A methionine on one of the target's helices lies at the heart of this binding site, its flexible, oily side chain met by both the loops and the framework of a nanobody. The target is a UPF0033 domain-containing protein from Sulfuracidifex, possibly just one domain of it.

Target sequence: MEEMDLTSLECPGPFMKVATKLMTEKNLELRVMFKDARCRSMILDAAKLIKCEILEDKNENGIFVIAIKKNGSVEDGSQKDIKLGGC

Starting nanobody: QVQLQESGGGLVQPGGSLRLSCAASGFTSEVYLNRWYRQAPGEEREFVAFIFIKYGAPNYADSVKGRFTISRDNGKNTLYLQMNSLKPEDTAVYFCVAASPSRPASWGQGTQVTVSS

Backbone model:
């Protein structure tokens, strides 16, 4: 699982970095940390729209932690040539 | 269900420019995320750019940053991709993609962009 500490960024910075990574990577397990509740809403919106799985969604001592799994075979129909084993 | 139609592709020399358009029709009020992807022959589809309607912030893949600009018209029915300083590596079929919270992503049919001398 890849981890990103984005607690030094102000919103929308954490959202922009997470969204870009979710759209660029075909398969990804990503844990992100950030401080702003507005960015939690933005990140969850992006994950839902791309059909990512939310593995964790918690707040620990004022730090939001979200873990996201992207499986390219679910969101991107075109994955049949690669993610579905040529099916 | 959103229906998407791309246009504006064609043959252009390296260093040239093209502007792709994507017209959305149908139930566009649910569309919250607009994206461009591209696919070269024999390769996987590759992310190019996105814009979130709700947040208004565009972003780009590193390979096109500074050269491509994603935008939308005031009517929210048309998505654009302005492509400047085109390279042979940009040769691909370009797809417009729209997504909503309650529906699967909708893909256009694609428009061919060829950058060749």

All the structures and binding changes described here come from computer prediction, and none from experiment. Numbering runs sequentially along each chain, with no antibody scheme. Mutations are always in the nanobody, and each mutant is made from and compared with the working design, the best one so far.

The methionine is target M23. At the start, the nanobody's L33, R35, F47 and F50 surround it, while Y37 hydrogen-bonds to its backbone. Nearby, target L49 meets side chains from all three binding loops, CDR1, CDR2 and CDR3.

What does K54D/A99S, in CDR2 and CDR3, do to the starting design? The mutant is predicted to bind more weakly and is dropped. K54 forms a salt bridge with target D45, and A99 rests against target L49. Giving up the bridge or making that contact more polar could be costly in this setting, but the mutant has no reliable modelled pose to show what happens.

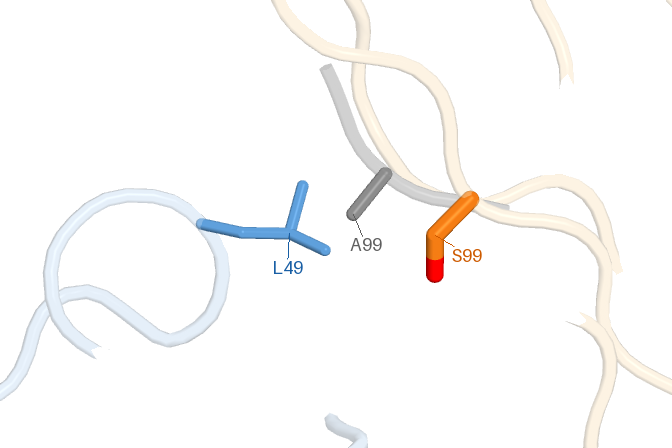
A99S beside target L49, with the old side chain gray, the new one orange and target residues blue. Here and below, any dashes link polar atoms that lie close in one sampled model; the text follows the consensus of the predictions, so the two can differ.

How does R35Y/P101R, in CDR1 and CDR3, fare? It is expected to hurt, so the starting design stays. R35 lies against target M23 and pairs with target E75, while P101 touches target L49. Tyrosine cannot make that salt bridge, and arginine brings charge to a hydrophobic contact. Either might matter, though the mutant's placement is too uncertain to tell.

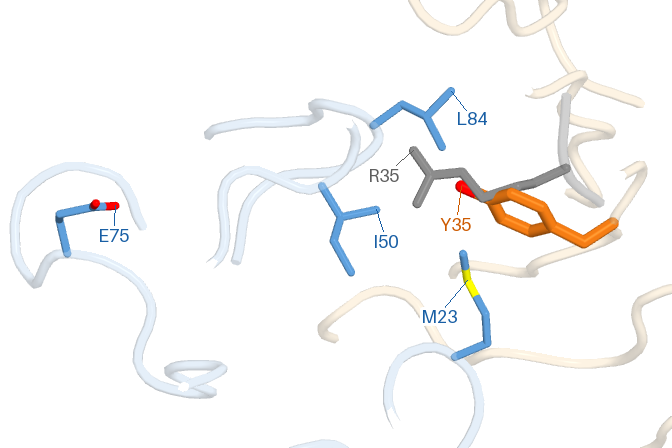
R35Y with target M23, I50, E75 and L84.

What about A57L/P101F, in CDR2 and CDR3? This mutant is predicted to bind more tightly and becomes the working design. A57 reaches only target M16, whereas leucine also covers target P12 and F15. F101 keeps the contact with target L49, extends along target D45 and K48, and hydrogen-bonds through its backbone to target K51. Both larger side chains plausibly bury more surface, but their shares cannot be separated.

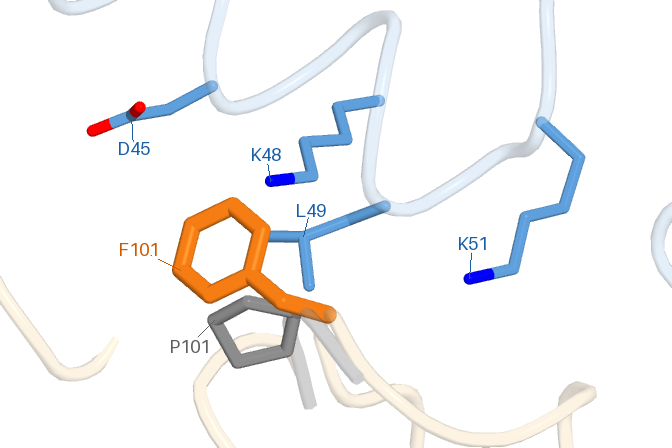
P101F with target D45, K48, L49 and K51.

Does Y32K/S100A, in CDR1 and CDR3, change anything? The calculation favors it, and both mutations are kept. Lysine touches target L49 as tyrosine does, presumably with its hydrocarbon stem, and position 100 retains its backbone hydrogen bond to target K51. Elsewhere, framework Q39 and F95 pick up target L84, while W107 leaves target D76 and K54 loses its bridge to target D45. These shifts offer no clear explanation for the gain.

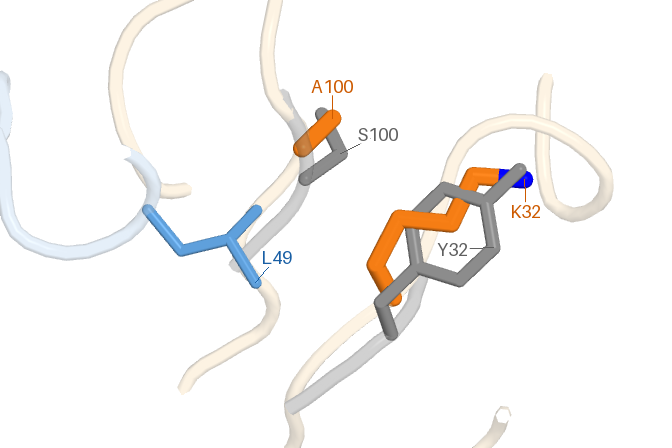
S100A and Y32K with target L49.

What happens when K54D is made alone on this working design? It is predicted to be helpful and is carried forward. Neither lysine nor aspartate holds a lasting contact here, and the framework contacts with target L84 disappear, so the cause is not evident. There is now no salt bridge to lose, which may be why the result differs from K54D/A99S. A mutation's effect can depend on its background.

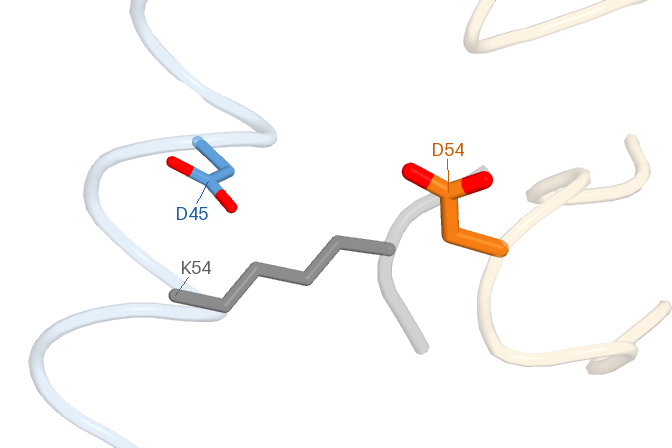
K54D with target D45.

What comes of P58S in CDR2? Tighter binding is predicted, and the serine stays. Both residues only graze target M16, and the nanobody's F50, F52 and Y55 lose contact with target M16, A19 and F15, respectively. Removing proline's ring might let the loop relax, but the contacts do not account for the improvement.

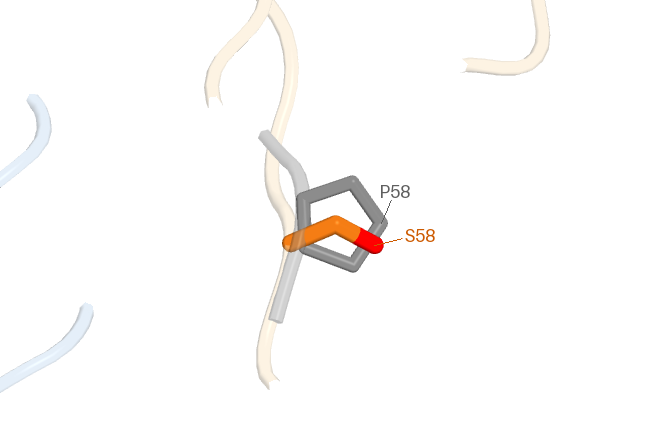
P58S, with no target residue near enough to draw.

How does F50V/L57Y/F101I, across CDR2 and CDR3, compare? It is predicted to bind far more weakly and is discarded. F50 spans target A19, T20 and M23, but valine reaches only M23. Y57 keeps leucine's partners and adds target M42, while I101 gives up target D45 and K48. F52 also shifts from target L49 to A19. A gap left by the central F50 ring is a plausible cause, though no mutation is isolated.

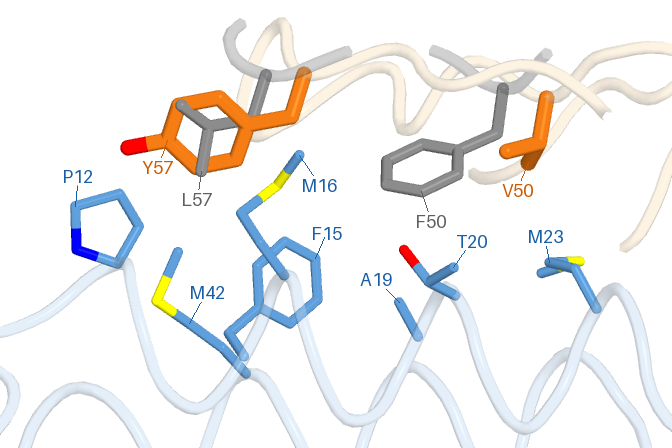
L57Y and F50V with target P12, F15, M16, A19, T20, M23 and M42.

What does T28V in CDR1 do? It is predicted to be harmless but brings no gain, so the working design stands. Neither residue engages the target consistently, and exchanging a hydroxyl for a methyl away from the interface probably matters little.

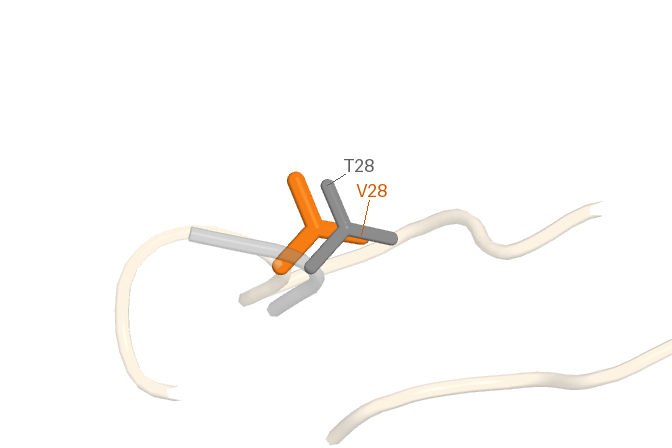
T28V, with no target residue close enough to show.

And S58T, in CDR2? Predicted binding is about the same, and serine is retained. Threonine also just brushes target M16. Neighbouring contacts reshuffle, with L57 trading target M16 for M42, F52 trading target M23 for D45, and F50 gaining target F15, apparently to no net effect.

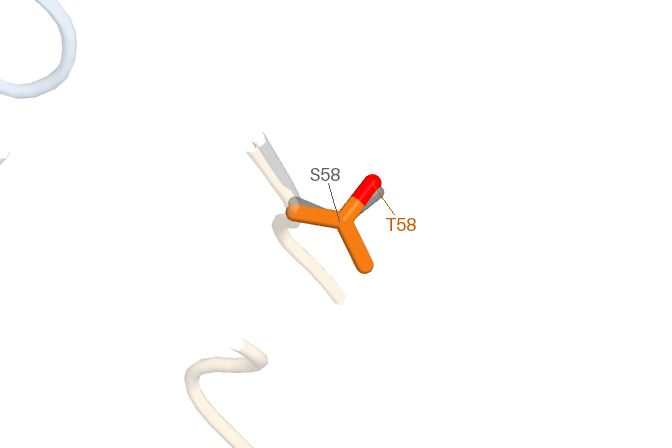
S58T, with no target residue in drawing range.

What is the effect of F101Y in CDR3? The calculation is indifferent, so F101 remains. Tyrosine preserves the contacts with target D45, K48, L49 and K51 and adds a hydrogen bond to D45. That bond may only repay the cost of pulling water away from both partners.

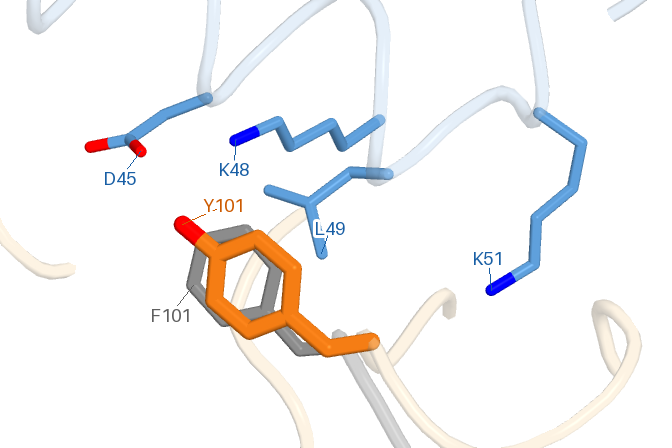
F101Y with target D45, K48, L49 and K51.

How does L33S/R35K/Y55W, in CDR1 and CDR2, turn out? It is strongly disfavored by the calculation and is set aside. L33 bridges target M23 and L49, R35 leans on M23, and Y55 touches target M42 and hydrogen-bonds to target D45. No dependable pose emerges for the mutant. Putting a small polar serine between two hydrophobic residues is a likely problem, but the other mutations may contribute.

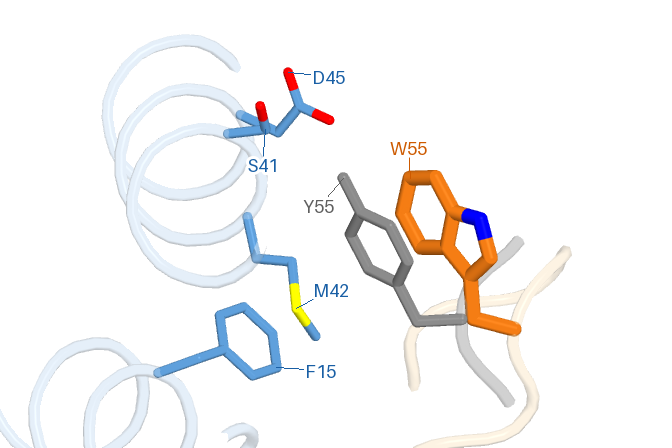
Y55W with target F15, S41, M42 and D45, the mutant overlaid on the earlier design's pose.

What follows from A99S/F101P/S102G, all in CDR3? Little change is expected, and the mutant is not adopted. S99 still touches target L49, and position 102 stays free of the target. Proline keeps L49 but loses target D45, K48 and the backbone bond to target K51. Unless the other mutations compensate, the F101 ring is dispensable here, hinting that L57 mattered in the A57L/P101F gain.

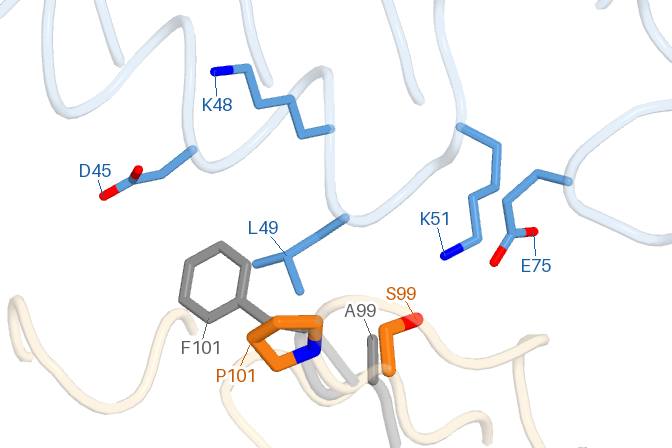
F101P and A99S with target D45, K48, L49, K51 and E75.

What does Y55W do by itself? It is predicted to be neutral, and tyrosine stays. Tryptophan gives up the hydrogen bond to target D45, keeps target M42 and gains target F15, perhaps an even exchange. This points to L33S, R35K or both as the trouble in L33S/R35K/Y55W.

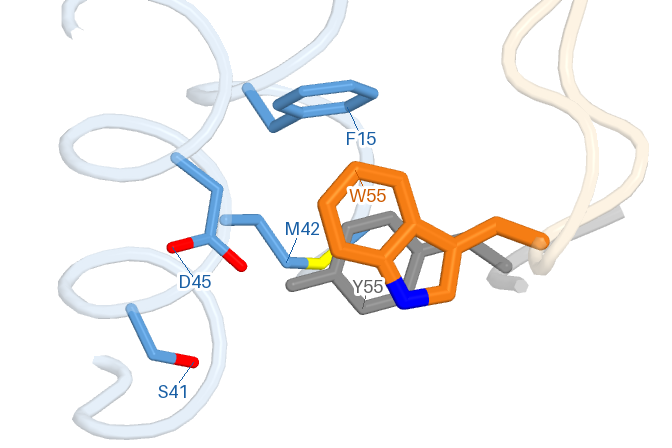
Y55W with target F15, S41, M42 and D45.

How does N34M/A99S/S102K, in CDR1 and CDR3, perform? It is expected to help and becomes the working design. Position 34 has no stable target contact either way, S99 sits more loosely against target L49 than alanine does, and K102 just skims target K51. Such faint contacts leave the gain unexplained. An effect on the nanobody's own loop structure is possible, but no single mutation can be credited.

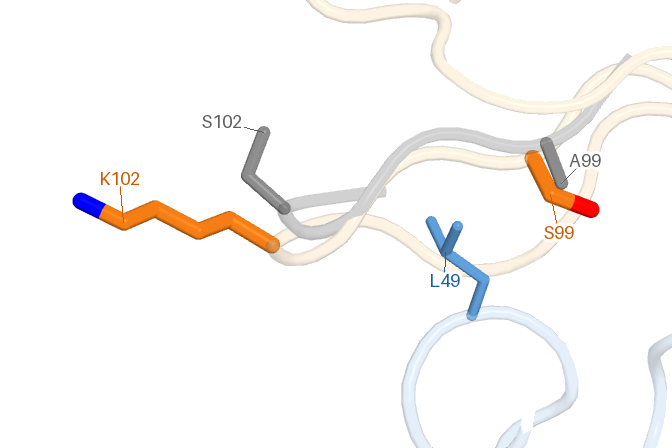
A99S and S102K with target L49.

What about L33F/Y55W, in CDR1 and CDR2? Much weaker binding is predicted, so both are rejected. F33 keeps target M23 and L49 and adds target I50, yet Y37 loses its hydrogen bond to the M23 backbone and F52 loses M23 too. W55 keeps target M42 without the bond to target D45. Since Y55W alone is neutral on the previous working design, the likelier culprit is the ring at 33, which may wedge the surfaces apart.

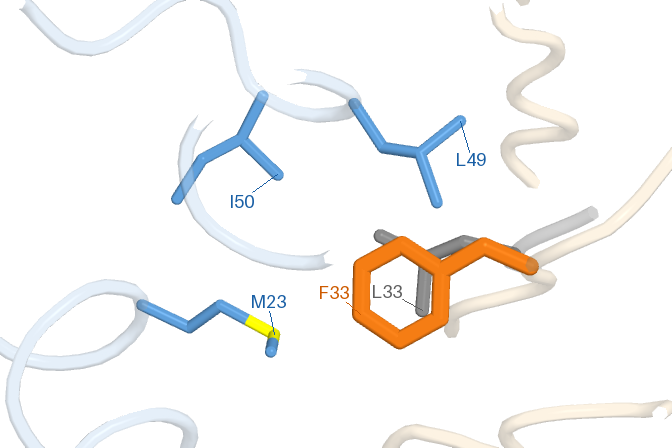
L33F with target M23, L49 and I50.

Does E30S/I53L, in CDR1 and CDR2, make a difference? Hardly any is predicted, and the working design is unchanged. Neither position holds onto the target before or after. Framework R45 gains a salt bridge with target D76 while F101 loses its backbone bond to target K51, changes that may offset each other.

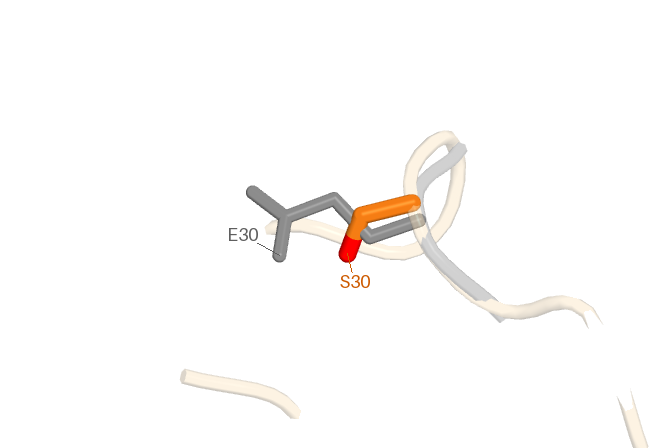
E30S, with no target residue near enough to appear.

The best design overall carries Y32K/N34M/K54D/A57L/P58S/A99S/S100A/P101F/S102K. It has a confidently modelled interface and is predicted to bind far more tightly than the starting nanobody.

Final nanobody: QVQLQESGGGLVQPGGSLRLSCAASGFTSEVKLMRWYRQAPGEEREFVAFIFIDYGLSNYADSVKGRFTISRDNGKNTLYLQMNSLKPEDTAVYFCVASAFKRPASWGQGTQVTVSS

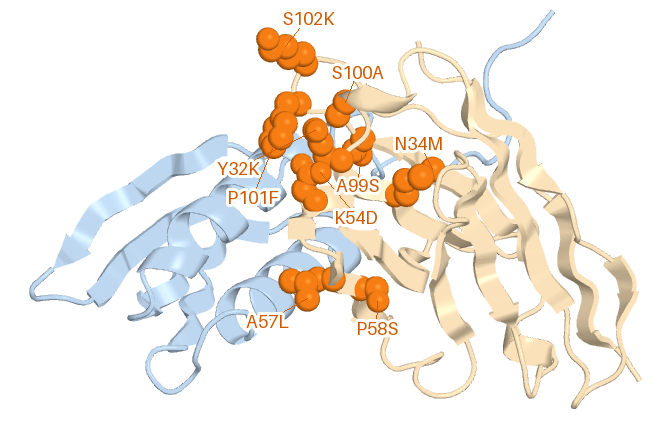
The whole final complex, with the target pale blue, the nanobody pale orange and side chains that differ from the start as orange spheres.

The predictions favor a close hydrophobic fit around target M23 and L49. Leucine at nanobody position 33 bridges the two, supported by the rings of F47, F50 and F52, by R35 and by the Y37 hydrogen bond. Toward target P12, F15 and M16, they favor designs with leucine at 57, and beside target M42 either tyrosine or tryptophan serves at 55. Position 101 accepts phenylalanine, tyrosine or, with accompanying changes, proline against target L49. Around the edges, N59 hydrogen-bonds to target T20, E44 pairs with target K26, and the CDR3 backbone meets target K51.

The predictions argue against making position 33 either small and polar or bulky and aromatic, and against shrinking F50 or replacing R35, although each warning comes from combined mutations. They also give no automatic reward for an extra hydrogen bond or salt bridge at the rim. What they favor is keeping the core fit intact while varying the loop positions around it, including those that hardly meet the target.